Q: What surface does this minibinder cover on its target, nucleoside 2-deoxyribosyltransferase from Atopobiaceae?

The target sequence is MSETKPEDVFRGEQCFISGPVTGVENRNKPAFDAVKKWLLYEGAEVAYNPTEDINPDISWEEAMRTCIRVLAEYPFSVLVCLPGSLESSGSTLEQSIAEALDMKIVYLDQSAVDKLKAEVGV

The 72-residue starting binder is SRMKIKDRVEDFFEISGLKNPKIMKEIKDAFDKNIFINVSGDDSITKEELIKFLKFRFRDSPEVQEALKKYQ

A: It covers a strand near the target's C-terminus and the surrounding helices and loops. The binder's first strand pairs with that strand, binder I35 making backbone hydrogen bonds to target I105 and Y107, and binder I37 to Y107 and D109. The binder's third helix lies against target L86, E87, T92, Q95 and Y107. Every structure here, and every gain, loss or unchanged result, is computed rather than measured.

Q: Binder F36, on the strand, rests against target Y107, and R57, in the third helix, hydrogen-bonds to the same tyrosine. What do F36A and R57V do together?

A: This mutant is computed to be strongly unfavorable, so the starting design remains the running best. The binder no longer has a reliable placement on the target. Stripping both an aromatic ring and a hydrogen-bond donor from around Y107 may be responsible, though their shares cannot be separated.

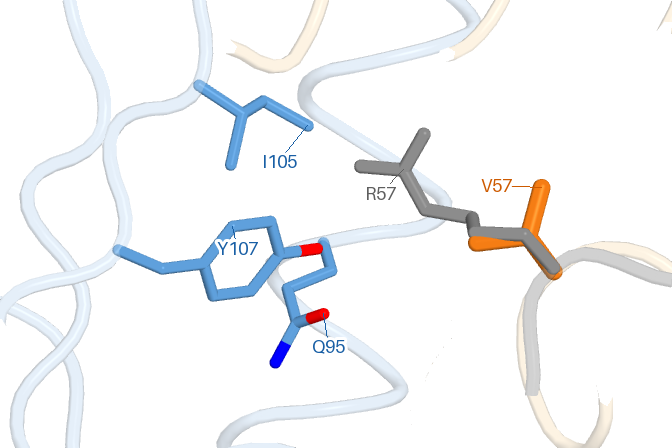
Binder R57V is shown near target Q95, I105 and Y107, with the old side chain gray, the new one orange and target residues blue. Throughout, dashed lines are the polar contacts of just the one model drawn; a bond that most other predictions lack is treated as absent in the text.

Q: What about K4E, at a binder loop position with no lasting target contact?

A: The charge reversal is computed to be neutral and is not kept. Glutamate finds no steady partner either, which probably explains the indifference, although binder N38 loses its contact with target D109.

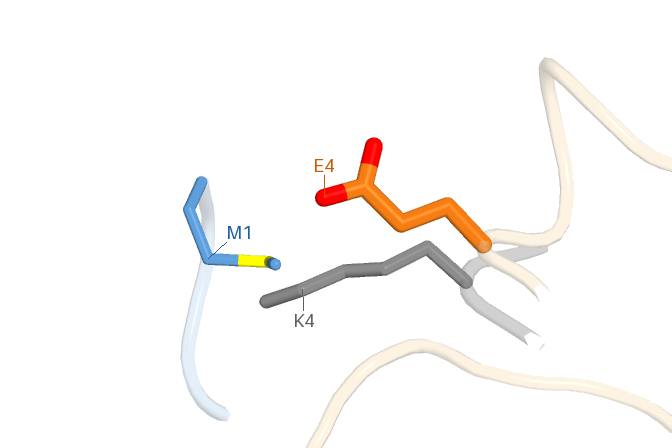
Binder K4E is shown with target M1.

Q: The side chain of binder I35 sits among target T4, V9, K104 and V106. What happens with I35L plus F36K, which replaces the ring against target Y107?

A: The pair is computed to be unfavorable and is dropped. No dependable bound arrangement emerges, so the new contacts are unknown. Both replacements favor strands less than the originals, which might unsettle the pairing.

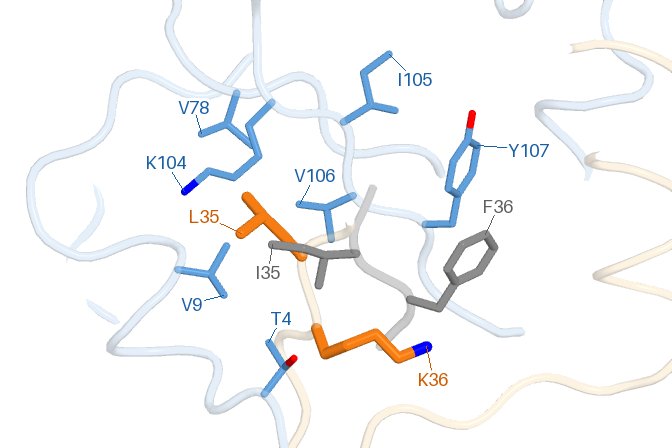
Binder I35L and F36K are overlaid on the earlier design's pose, beside target T4, V9, K104, V106 and Y107.

Q: And I35Q alone, among those same target neighbors?

A: It is computed to be neutral, and isoleucine stays. Glutamine preserves the backbone pairing and trades the side-chain packing for a hydrogen bond to target T4. Nearby contacts shift, with binder I37 now reaching target V9, so gains plausibly offset losses.

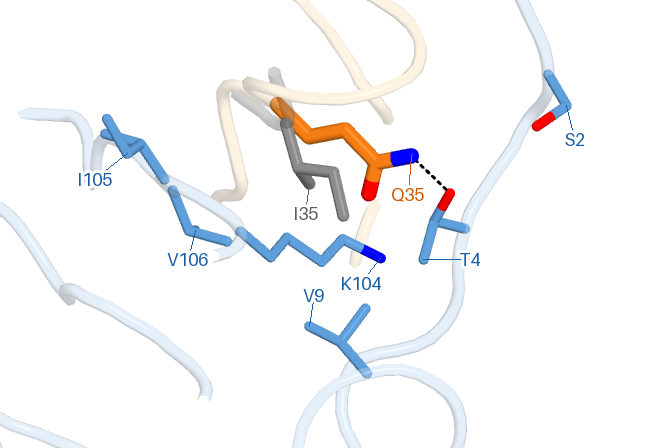
Binder I35Q is shown among target T4, V9, K104 and V106.

Q: Binder R2, in the opening loop, forms a salt bridge with target D109. How does R2Y fare?

A: It is computed to be strongly favorable and becomes the running best. Tyrosine both hydrogen-bonds to D109 and lies against it. Elsewhere, the backbone of binder V39 gains a hydrogen bond to target S111, binder D43 gains one to target T4, and binder F53 meets target L86, while binder N38 leaves D109. A ring with a polar tip may seat the whole binder better than flexible arginine does.

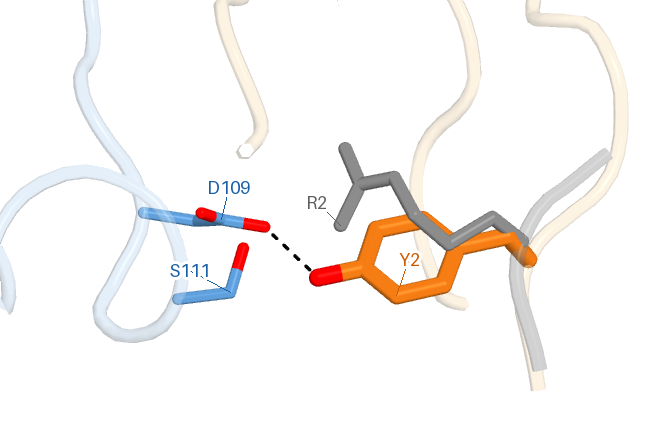
Binder R2Y is shown beside target D109 and S111.

Q: In the third helix, binder F56 touches target L86, T92 and Q95. What does F56S do?

A: The effect is computed to be strongly unfavorable, so phenylalanine is retained. Serine reaches only L86. It is probably too small and polar to cover the patch that the ring spans.

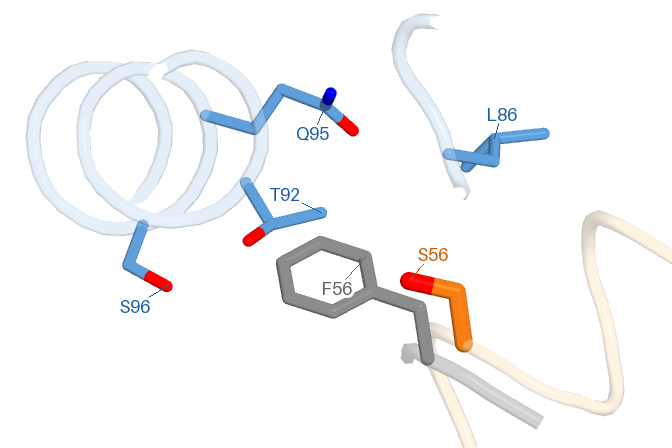
Binder F56S is shown with target L86, T92, Q95 and S96.

Q: In the running best, binder I35 touches target V9, K104 and V106. What if I35V shortens it?

A: That mutant is computed to be neutral and is not carried forward. Valine keeps the strand pairing and the contacts with K104 and V106 but loses V9, and a salt bridge from binder R57 to target E99 also disappears. The remaining packing seems sufficient in this setting.

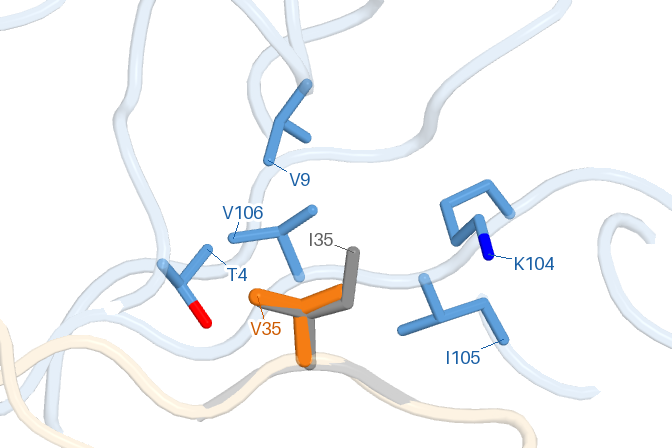
Binder I35V is shown near target V9, K104 and V106.

Q: What about R57K with D60N? Binder R57 has that salt bridge to target E99, while D60, in a loop, has no persistent target partner.

A: Together they are computed to be favorable, and both join R2Y in the running best. Lysine holds the E99 salt bridge while also hydrogen-bonding to target Y107, and N60 remains without a steady contact. That suggests lysine fits well between these partners, but neither substitution is seen alone, so the credit belongs to the pair.

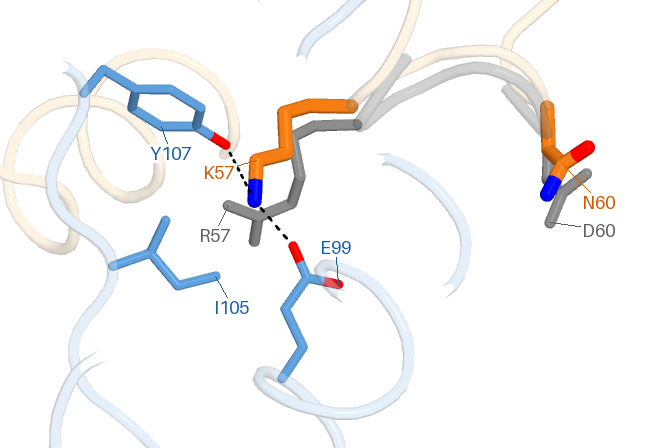
Binder R57K and D60N are shown with target E99, I105 and Y107.

Q: Binder Y2 now lies against target D109 and hydrogen-bonds to both D109 and S111. What does the reversal Y2R give?

A: Going back is computed to be unfavorable, and tyrosine stays. Arginine restores the D109 salt bridge, binder N38 regains D109, and binder R59 bonds to target S96. However, the backbone bond from binder V39 to target S111 goes, as does the contact of binder F53 with target L86. Both arrive with tyrosine and leave with it, supporting the idea that it helps seat the binder.

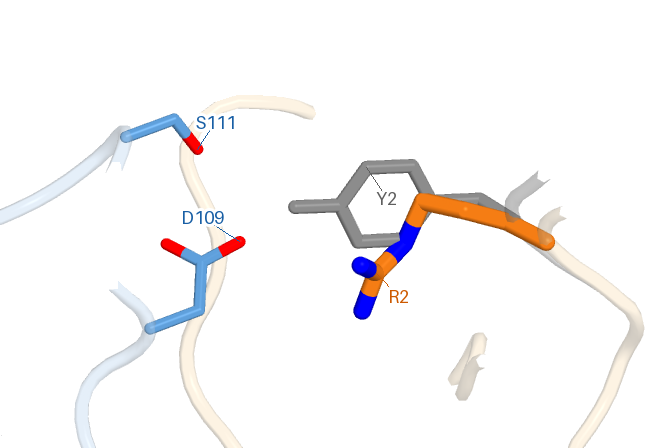
Binder Y2R is shown beside target D109 and S111.

Q: Suppose I35V comes with K57R, changing the binder residue against target V9, K104 and V106 and the one linking target E99 and Y107?

A: The combination is computed to be unfavorable, leaving the running best unchanged. Valine again loses V9, and arginine keeps the Y107 hydrogen bond without the E99 salt bridge. Since I35V alone is neutral, suspicion falls on K57R, although that comparison comes from an earlier background.

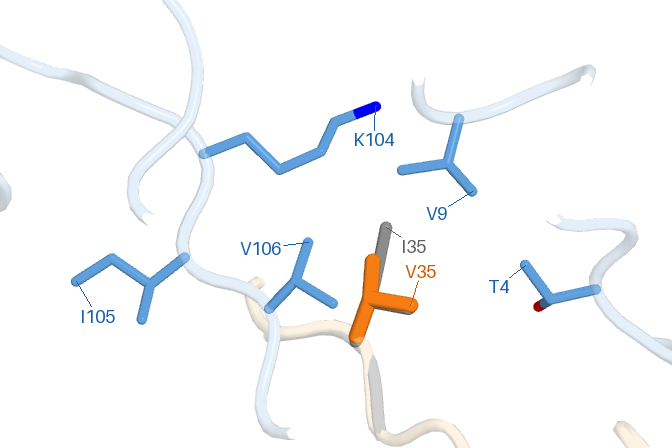
Binder I35V is shown among target T4, V9, K104 and V106.

Q: What does I35E do at that same site beside target V9, K104 and V106?

A: This one is computed to be strongly unfavorable and is discarded. The backbone pairing survives, but only V106 remains as a packing partner. Because similarly shaped glutamine is tolerated, the likely cost is placing a charge against a largely nonpolar patch, with no salt bridge to K104 in return.

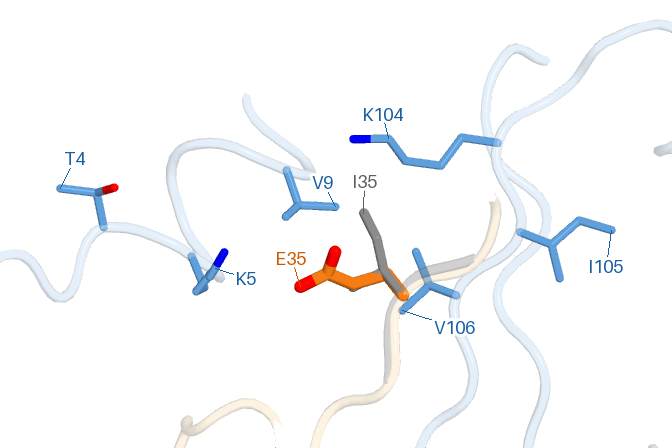
Binder I35E is shown with target T4, K5, V9, K104 and V106.

Q: Binder V39, in the loop after the strand, touches target S111 and K115, and its backbone hydrogen-bonds to S111. How does V39A turn out?

A: The substitution is computed to be favorable and enters the running best. Alanine keeps those contacts and adds a backbone hydrogen bond to K115. A smaller side chain probably lets the loop draw closer to the target helix.

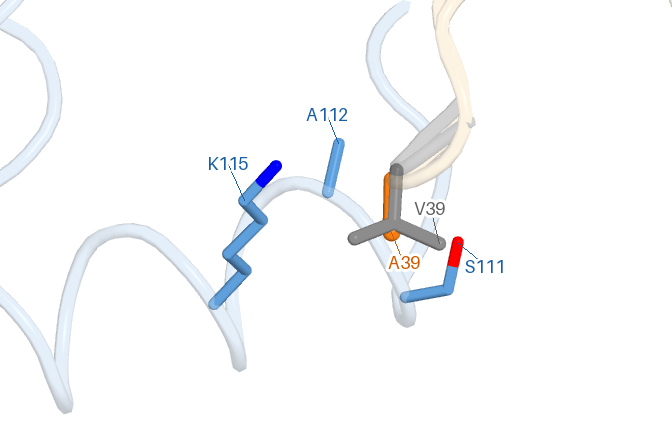
Binder V39A is shown against target S111, A112 and K115.

Q: Further along that loop, binder D43 hydrogen-bonds to target T4. What about D43P?

A: Proline is computed to be unfavorable there, so aspartate remains. The new residue touches target E3 instead of bonding to T4, and binder Y2 loses its hydrogen bond to target S111. Proline lacks a polar side chain and restricts the backbone, and either could contribute.

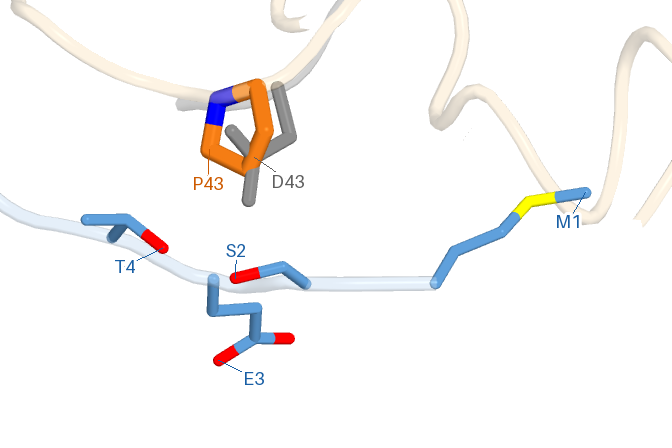
Binder D43P is shown near target M1, S2, E3 and T4.

Q: Binder I37 nestles against target F10, V106 and L108, and I35 against V9, K104 and V106. What happens with I35L and I37L together?

A: The double mutant is computed to be strongly unfavorable and is set aside. The contacts hardly explain it: the pairing persists, L37 has the same partners, and L35 exchanges target K104 for T4. Isoleucine's branching next to the backbone may support the strand better, but neither position can be singled out.

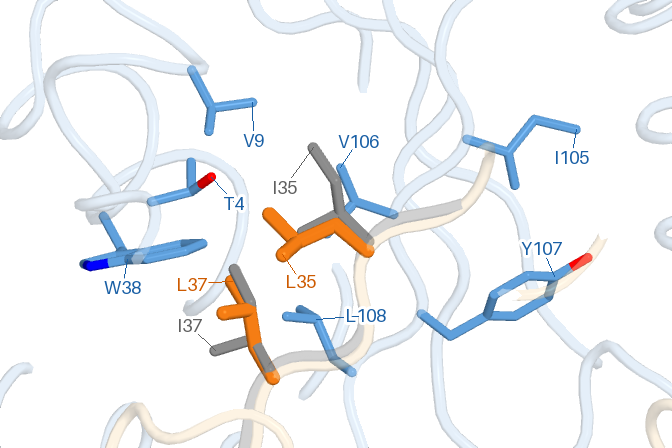
Binder I37L and I35L are shown with target T4, V9, W38, V106 and L108.

Q: What does Y2T do, keeping a hydroxyl where the binder's tyrosine bonds to target D109 and S111?

A: It is computed to be unfavorable and is not adopted. Threonine has no stable contact with the target, although binder R59 gains a hydrogen bond to target S96. The hydroxyl apparently needs the ring's reach.

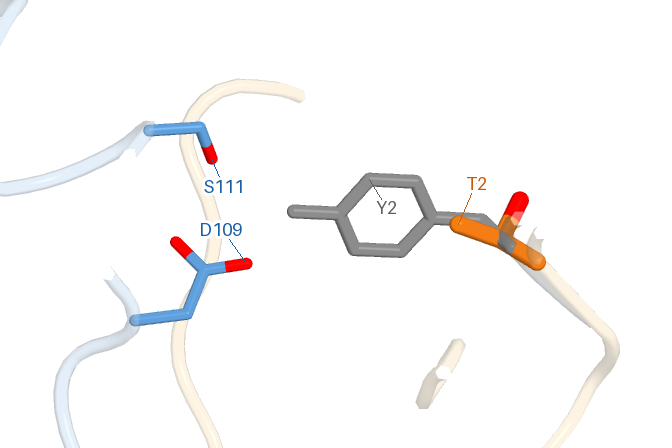
Binder Y2T is shown beside target D109 and S111.

Q: And A39M, where the binder's alanine touches target S111 and K115 and bonds to both through its backbone?

A: Methionine is computed to be unfavorable, so alanine is kept. It still touches both residues but loses the backbone bond to K115. Valine lacks that bond too, suggesting that bulk holds the loop away.

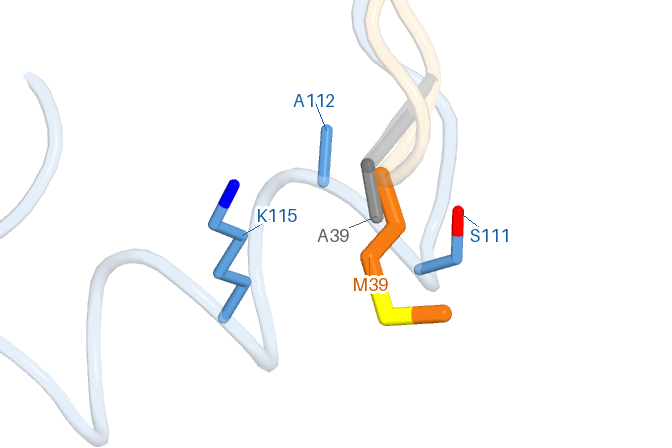
Binder A39M is shown against target S111, A112 and K115.

Q: Which design is best overall?

A: The one carrying R2Y, V39A, R57K and D60N. It is computed to be strongly favorable relative to the start, with a confidently predicted interface.

Its sequence is SYMKIKDRVEDFFEISGLKNPKIMKEIKDAFDKNIFINASGDDSITKEELIKFLKFKFRNSPEVQEALKKYQ

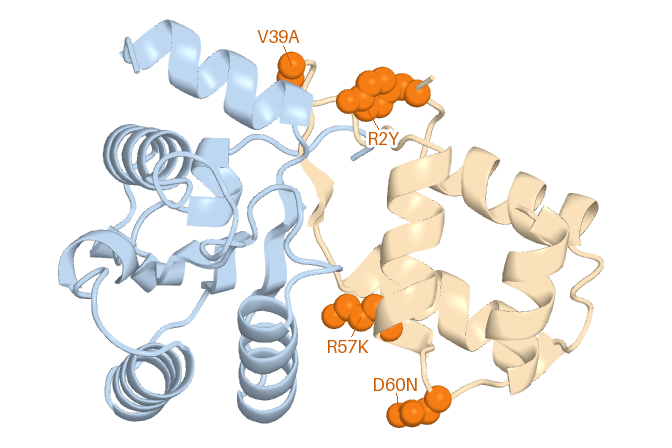
The final complex is shown with the target pale blue, the binder pale orange and the side chains that differ from the start as orange spheres.

Q: What does this target want from a binder?

A: The predictions favor a strand paired with target I105, Y107 and D109, with isoleucine at binder positions 35 and 37 and F36 against target Y107. Position 35 also tolerates valine or glutamine as lone substitutions. In the binder's third helix, they favor a large ring at 56 over target L86, T92 and Q95, and probably lysine at 57, seen only alongside N60, linking target E99 and Y107. Binder K52 and F53 add contacts there but are never varied. In the binder's loops, they favor tyrosine at 2 reaching target D109 and S111, alanine at 39 close to target S111 and K115, and aspartate at 43 bonding to target T4.

They disfavor a negative charge at binder position 35, leucine at both 35 and 37, serine at 56, arginine or threonine at 2, bulk at 39 and proline at 43, as well as both double substitutions that remove F36.